# Substitutions in a minibinder designed against a DUF3892 protein

The target was a DUF3892 domain-containing protein from Methanothrix.

Target sequence: MTTDLVIIAVNYNKIKKHIENVKGSGGLIFSRQEVVNLLKSGKKITTVQGAEVSIVNVHGIEYIRTDKNSIEEDNLGELPTF

Starting binder sequence: SEFERYVAGLPAYARERIEQFILYLIIMGAKTAREYRRALRAFRRKLIASGVYSRRQIRLVMRVGRRYIRYLEREARQ

Predicted structure:
Amino acid sequence: MTTDLVIIAVNYNKIKKHIENVKGSGGLIFSRQEVVNLLKSGKKITTVQGAEVSIVNVHGIEYIRTDKNSIEEDNLGELPTF
Amino acid sequence: SEFERYVAGLPAYARERIEQFILYLIIMGAKTAREYRRALRAFRRKLIASGVYSRRQIRLVMRVGRRYIRYLEREARQ
Repeated sequence: MTTDLVIIAVNYNKIKKHIENVKGSGGLIFSRQEVVNLLKSGKKITTVQGAEVSIVNVHGIEYIRTDKNSIEEDNLGELPTF
Repeated sequence: SEFERYVAGLPAYARERIEQFILYLIIMGAKTAREYRRALRAFRRKLIASGVYSRRQIRLVMRVGRRYIRYLEREARQ
């Protein structure tokens, strides 16, 4: 299946529990909520390493993660920051 | 389709960005011509903010986006 969005970099806030924005291939920046909306619409999102991104719900709060762990933070693995 | 043939003749950056614009329409939940145009204007801001496209490249992507919107409007009139 073709990947709809490939994330190449992330922008964290200083508290580092939330991703503010991601950078897709081609350099376009998408907000965290835009990524969530794409995932909820059934689109396939991966990182540049090929890890699939999904929503993990922990205590009623949605996080975006590649590892599906029930940890209260966004985590897309090892990606450059911007 | 005529749009698909048009896109096939474009530089790769334009083809790739139009595919991402189509994803952006999904994000925005756009359904009307006015909503399509609003989404395209917001997409233009994303192209600018990225810092990797020249004014000429942005103009081409915007032209392709407007053509796609006209294509969508024609399909809706079936």

Nothing was measured in the laboratory; every structure and outcome was a computational prediction.

## 1. Ile27Arg

Ile27, on binder helix 2, lay against target Phe30, Glu34 and Leu38. Grafting Ile27Arg onto the starting design greatly loosened its predicted grip, and the substitution was dropped. The variant could not be placed reliably on the target. Arginine might have paired with target Glu34, but a long, charged side chain probably suited the neighbouring nonpolar surface poorly.

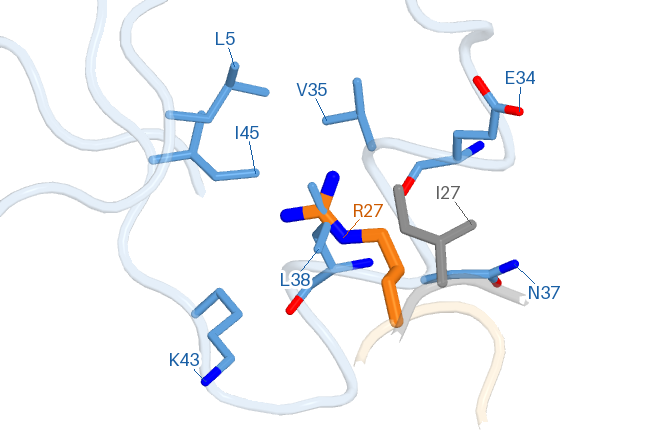
Ile27Arg laid onto the earlier pose, with the old side chain gray, the new one orange and target residues, including Glu34 and Leu38, blue. In every panel, a dashed line is a polar contact in that particular model; the text counts only contacts that most of the models share.

## 2. Arg17Tyr and Lys46Gln

Binder Arg17, on helix 2, hydrogen-bonded to the target backbone at Ser25 and touched Leu28. Binder Lys46, on helix 3, bonded to the target backbone at Ile29, touched Phe30 and formed a salt bridge with Glu34. Together, Arg17Tyr and Lys46Gln brought a large loss of predicted affinity and were discarded. No dependable binding geometry emerged. Removing positive charges and their polar contacts was a plausible cause, although the substitutions could not be judged separately.

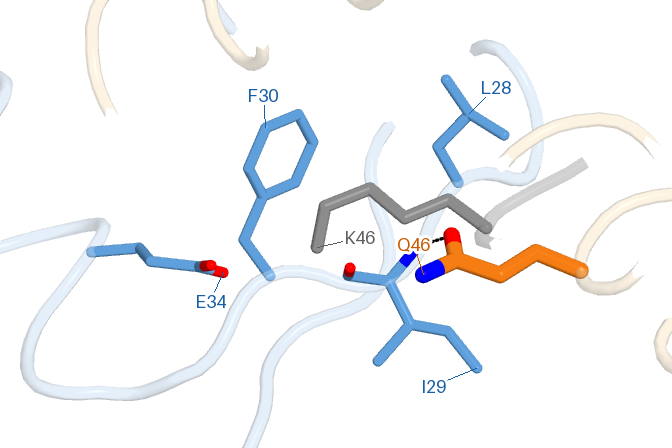
Lys46Gln beside target Ile29, Phe30 and Glu34.

## 3. Gln20His

Gln20, on binder helix 2, hydrogen-bonded to the target backbone at Ser25 and rested on Leu28. According to the prediction, the Gln20His variant bound better than the starting design, and it became the best design so far. Histidine kept the contact with target Leu28 but lost the hydrogen bond, which was apparently dispensable. Its compact shape may have fitted this site more comfortably.

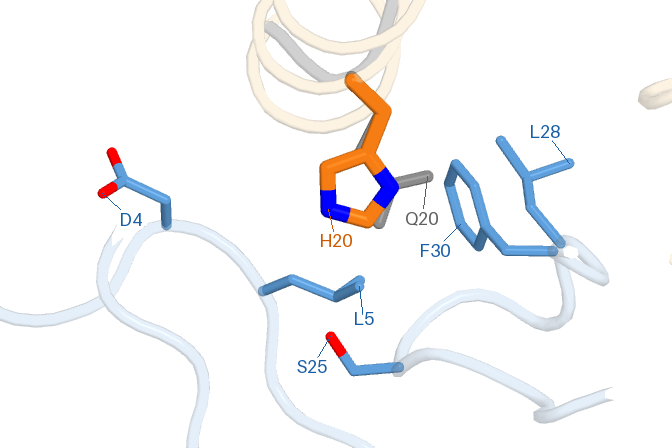
Gln20His beside target Ser25, Leu28 and Phe30.

## 4. Arg17His and Phe43Ala

Binder Arg17 now touched target Gly26 as well as Ser25 and Leu28, while Phe43, on binder helix 3, also met Leu28. With Arg17His and Phe43Ala, computed affinity declined steeply from that of the best design so far, and neither was kept. The binder's position became uncertain. Both replacements were shorter, so either could have left target Leu28 poorly covered.

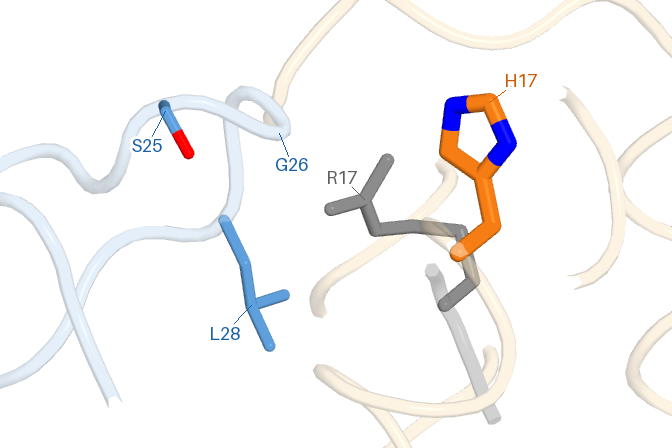
Arg17His beside target Ser25, Gly26 and Leu28.

## 5. Tyr24Arg and Ile26Asp

On binder helix 2, Tyr24 grazed target Glu34 and Ile26 rested against target Leu38. Carrying Tyr24Arg and Ile26Asp, the binder was predicted to hold the target far more loosely, and the pair was rejected. No trustworthy complex was obtained. A carboxylate against a leucine would be costly to strip of water, although the arginine may also have contributed.

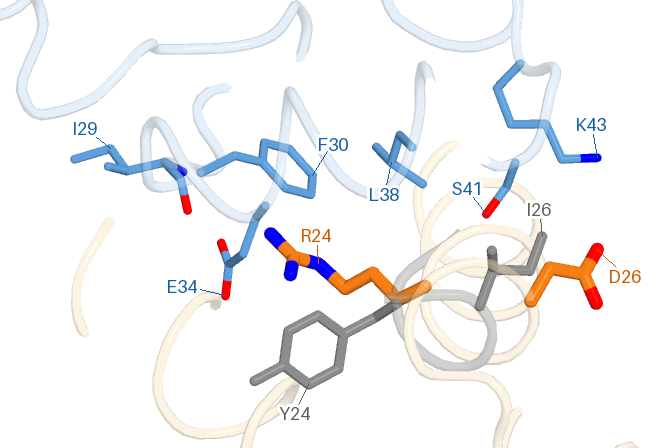
Ile26Asp and Tyr24Arg laid onto the earlier pose, near target Phe30, Glu34 and Leu38.

## 6. Lys46Ser and Ser50Asn

Binder Lys46 engaged target Glu34 and the Ile29 backbone, and Ser50, a turn further along helix 3, brushed target Gly27 and Leu28. The Lys46Ser and Ser50Asn variant performed far worse in the prediction than the best design so far and was set aside. Its placement was unresolved. Serine lacks both the reach and the charge of lysine, a likely explanation that the accompanying substitution left unproven.

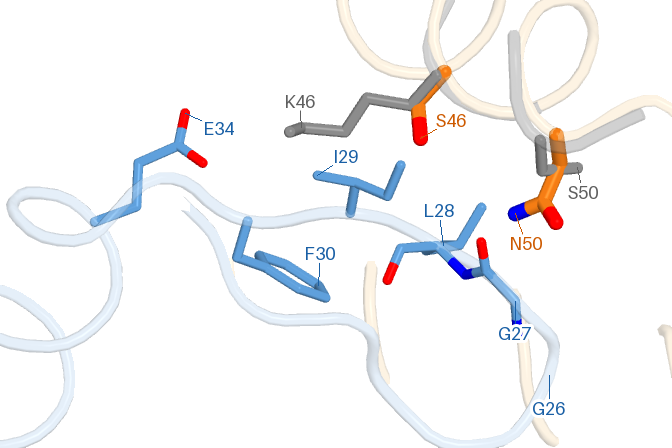
Lys46Ser and Ser50Asn laid onto the earlier pose, near target Gly27, Ile29 and Glu34.

## 7. Ile22Lys and Tyr71His

Neither Ile22, on binder helix 2, nor Tyr71, on helix 4, touched the target consistently. Introducing Ile22Lys and Tyr71His improved the modelled grip, and both joined Gln20His in the new best design so far. The new residues made no lasting target contact either, so the contacts did not explain the gain. An effect on the binder's own fold was possible, from either substitution or both.

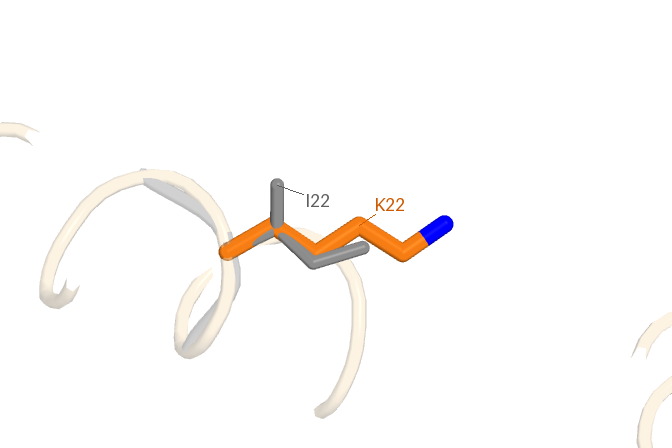
Ile22Lys, with no target residue near enough to be drawn.

## 8. Leu23Gln

Leu23, on binder helix 2, sat against target Asp4, Leu38 and Lys43. Leu23Gln alone produced a large loss of predicted affinity and was not retained. No convincing arrangement of the two proteins was found. Since glutamine is close to leucine in size, polarity was the likelier problem: an amide is a poor partner for target Leu38 and the hydrocarbon stem of Lys43.

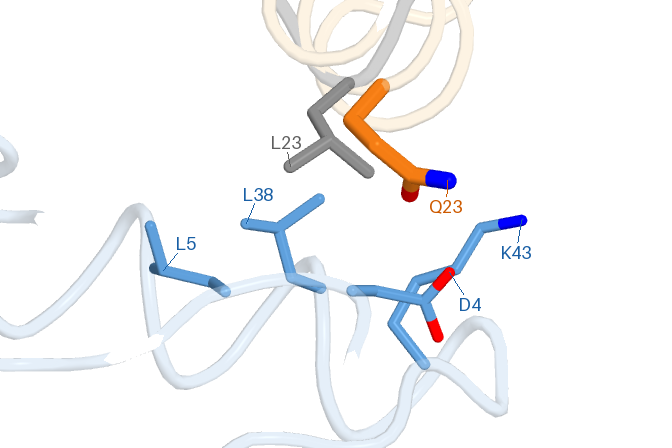
Leu23Gln laid onto the earlier pose, near target Asp4, Leu5, Leu38 and Lys43.

## 9. Phe43Leu and Leu47Val

On binder helix 3, Phe43 pressed against target Leu28, which Leu47 only just reached. The variant with Phe43Leu and Leu47Val was predicted to bind much worse than the best design so far and was dropped. Both new residues merely skimmed target Leu28, while binder His20 and Tyr24 gained contacts with target Phe30. These apparently did not compensate, suggesting that covering Leu28 required bulk as well as hydrophobicity.

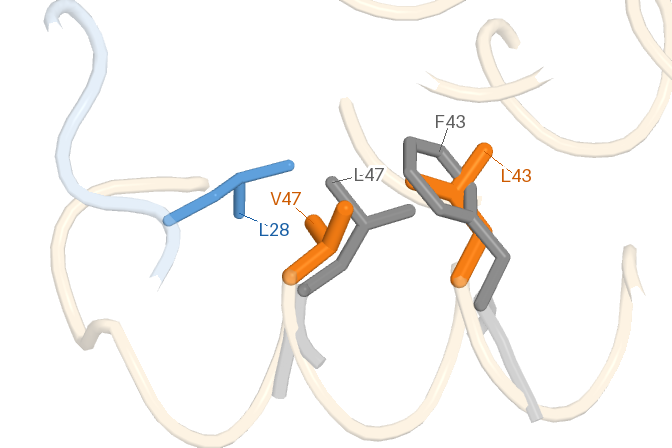
Phe43Leu and Leu47Val beside target Leu28.

## 10. Arg17Phe and Ser50Arg

Binder Arg17 held the target at Leu28 and the Ser25 backbone, and binder Ser50 now lay against target Gly27. For the Arg17Phe and Ser50Arg variant, expected affinity fell sharply, and the pair was discarded. The complex was too uncertain for contacts to be assigned. Phenylalanine's side chain cannot donate a hydrogen bond, and arginine may have been too large so near the target backbone.

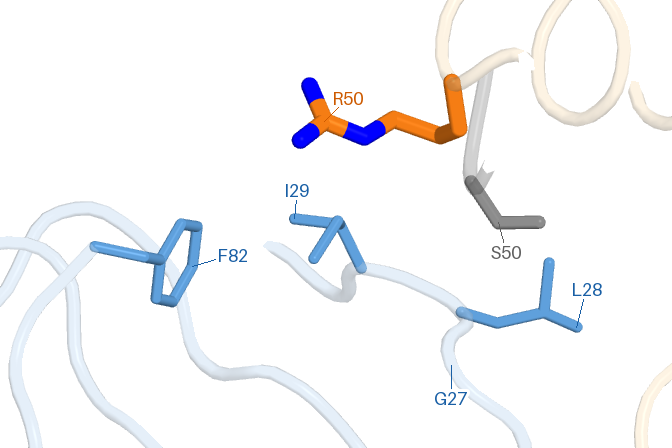
Ser50Arg beside target Gly27, Leu28, Ile29 and Phe82.

## 11. Leu23Asn and Tyr53Phe

Binder Leu23 contacted target Asp4, Leu38 and Lys43, while Tyr53, in a binder loop, hydrogen-bonded to the backbone of target Gly26. With Leu23Asn and Tyr53Phe, modelled binding was far looser, and neither substitution was carried forward. No reliable pose emerged. The result echoed Leu23Gln, which also put an amide on this nonpolar patch, but losing the tyrosine hydroxyl could have added to the cost.

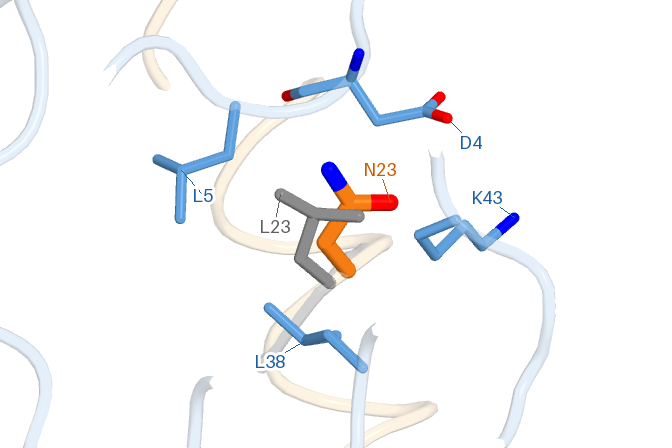
Leu23Asn laid onto the earlier pose, near target Asp4, Leu38 and Lys43.

## 12. Leu47Val and Tyr53Ile

Binder Leu47 lightly touched target Leu28, and binder Tyr53 bonded to target Gly26. The Leu47Val and Tyr53Ile variant was predicted to perform worse than the best design so far and was rejected. Neither new residue stayed in contact with the target. Binder Arg17 moved its hydrogen bond from the backbone of target Ser25 to that of Gly26, binder Glu16 bonded to Ser25, and binder Arg17 and His20 both left target Leu28.

The replacement bonds apparently could not offset the lost contacts. The decline was milder than in variant 9, which shared Leu47Val, hinting that Phe43Leu had contributed there.

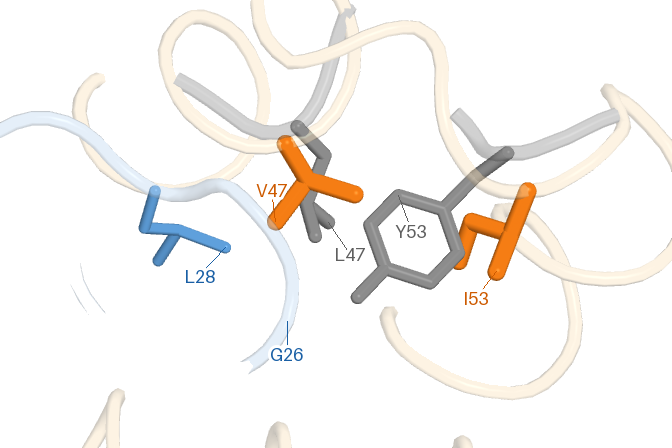
Tyr53Ile and Leu47Val beside target Gly26 and Leu28.

## 13. Glu4Asp and Tyr24Phe

Glu4, on binder helix 1, had no persistent target contact, and binder Tyr24 only grazed target Glu34. Adding Glu4Asp and Tyr24Phe left the predicted grip essentially unchanged, so the best design so far stood. Binder Asp4 likewise had no steady partner, and Phe24 kept the glancing contact. Both substitutions were conservative and peripheral, which probably explained their tolerance.

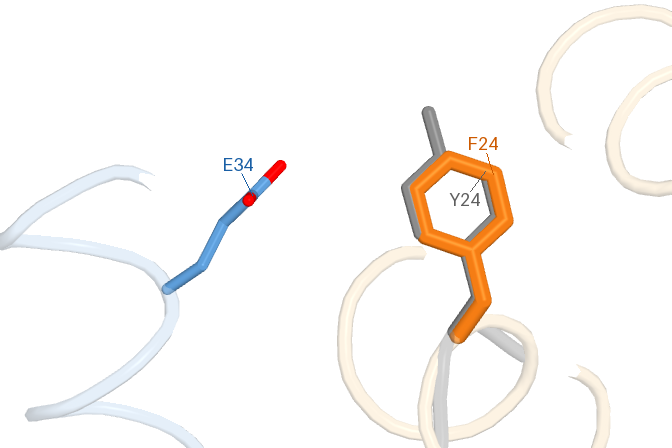
Tyr24Phe beside target Glu34.

## 14. Leu23Asp

Leu23Asp replaced the binder leucine that rested on target Asp4, Leu38 and Lys43. It caused a large loss of predicted affinity and was dropped. The variant had no well-defined position on the target. Repulsion from target Asp4 may have outweighed any attraction to Lys43, but loss of nonpolar packing was the simpler inference, since it also fitted the glutamine and asparagine variants.

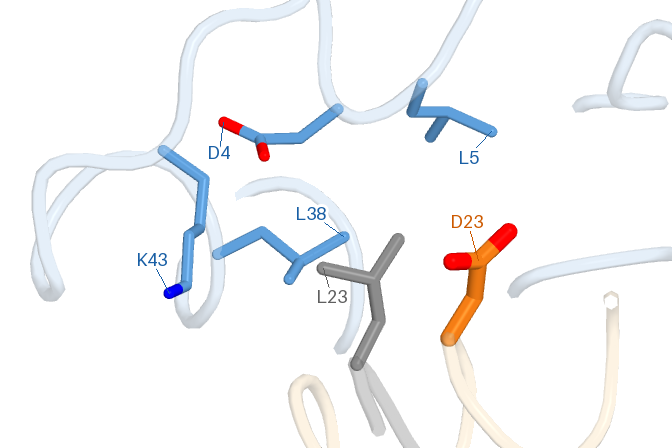
Leu23Asp beside target Asp4, Leu5, Leu38 and Lys43.

## 15. Arg17Pro and Leu47Gln

Binder Arg17 bonded to target Ser25 and lay on Leu28, which binder Leu47 brushed. According to the prediction, the Arg17Pro and Leu47Gln variant bound far worse than the best design so far, and it was abandoned. No credible binding mode appeared. Proline could both remove the arginine contacts and distort helix 2, while glutamine brought a polar group near target Leu28.

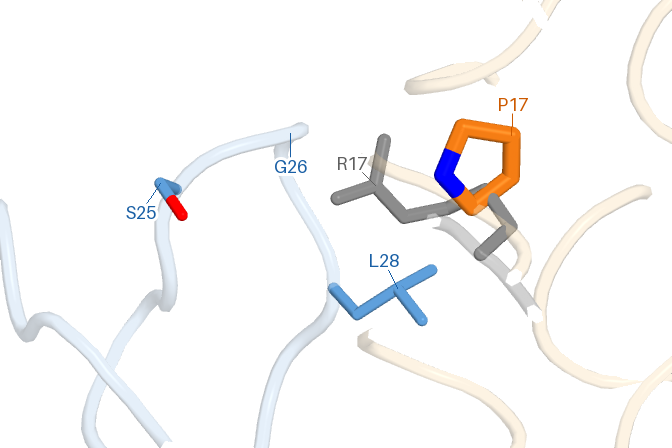
Arg17Pro laid onto the earlier pose, near target Ser25, Gly26 and Leu28.

## 16. His20Asn

Binder His20 rested on target Leu28. For the His20Asn variant, computed affinity held roughly steady, and histidine was retained. Asparagine made the same contact, so an aromatic ring seemed unnecessary. Both residues carry a flat polar group one carbon closer to the backbone than glutamine does, which may explain why both suited this site.

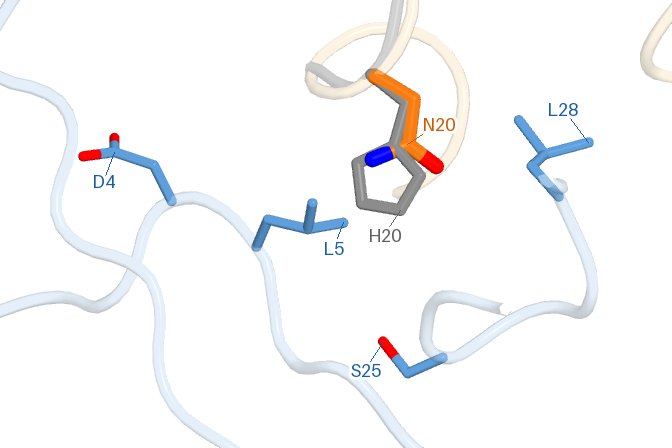
His20Asn beside target Asp4, Leu5, Ser25 and Leu28.

## 17. Ile27Met and Lys46Glu

Binder Ile27 covered target Phe30, Glu34 and Leu38, and binder Lys46 engaged target Glu34 and the Ile29 backbone. With Ile27Met and Lys46Glu, the binder was expected to attach much more loosely, and both were discarded. Its orientation could not be established. Charge reversal probably turned the salt bridge into a repulsion, though the more flexible methionine may also have fitted less snugly.

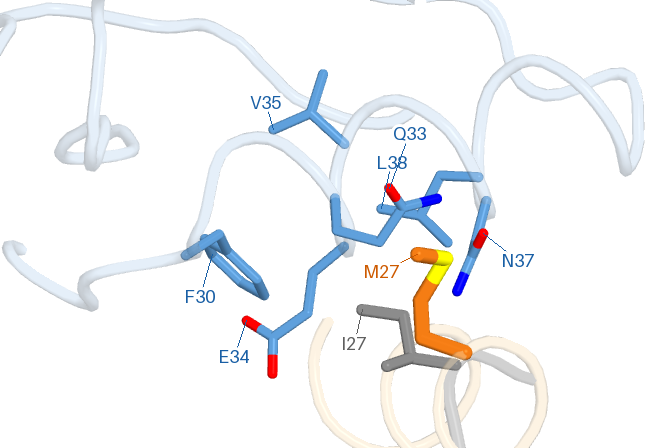
Ile27Met laid onto the earlier pose, near target Phe30, Glu34 and Leu38.

## 18. Val52Asn

Val52, in a binder loop, made marginal contact with target Gly26. The Val52Asn variant was predicted to perform about on par with the best design so far and was not adopted. Asparagine gained a hydrogen bond to the backbone of target Gly26. Such a bond may simply have replaced one to water, yielding little net benefit.

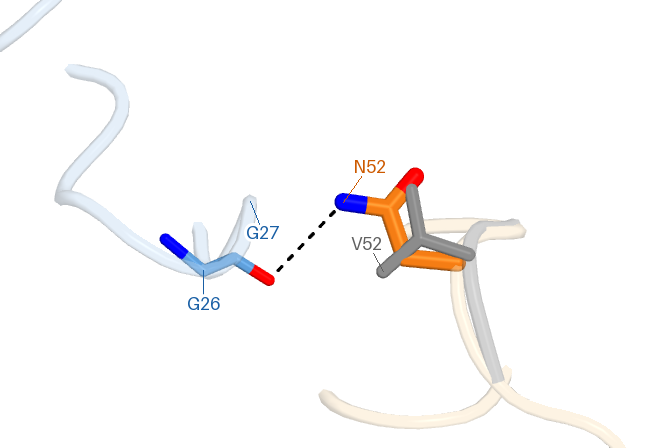
Val52Asn beside target Gly26 and Gly27.

## The final design and the target's preferences

The best design overall was variant 7, which carried Gln20His, Ile22Lys and Tyr71His. It was predicted to bind far better than the starting design, and its interface was modelled with confidence.

Final binder sequence: SEFERYVAGLPAYARERIEHFKLYLIIMGAKTAREYRRALRAFRRKLIASGVYSRRQIRLVMRVGRRYIRHLEREARQ

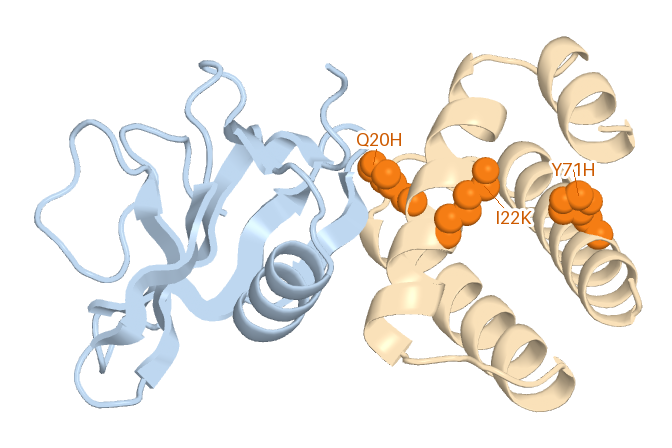
The final complex, with the target pale blue, the binder pale orange and the side chains that differ from the start as orange spheres.

The predictions favored a binder that combined nonpolar packing with hydrogen bonds to the target backbone. On binder helix 2, Leu23, Ile26 and Ile27 gathered around target Leu38, with Ile27 also reaching target Phe30. These positions appeared to need aliphatic side chains, most clearly 23 and 27, where single substitutions were tested. Target Leu28 was covered by binder Arg17, His20 and Phe43. Histidine or asparagine served at position 20, and a large aromatic residue seemed preferable at 43.

The favored polar contacts ran from binder Arg17, Tyr53 and Lys46 to the target backbone at Ser25, Gly26 and Ile29, respectively. Lys46 also paired with target Glu34, and the small binder Ser50 lay against target Gly27. Support for these residues, as for binder Ile26 and Phe43, came only from paired substitutions and was therefore less direct.

The predictions argued against polar or charged groups in the aliphatic cluster, smaller side chains on helix 3 over target Leu28, and loss of the long basic residues at binder positions 17 and 46. They gave no reward to an extra hydrogen bond from binder position 52, and favored designs that kept the nonpolar contacts around both target Leu28 and Leu38 intact.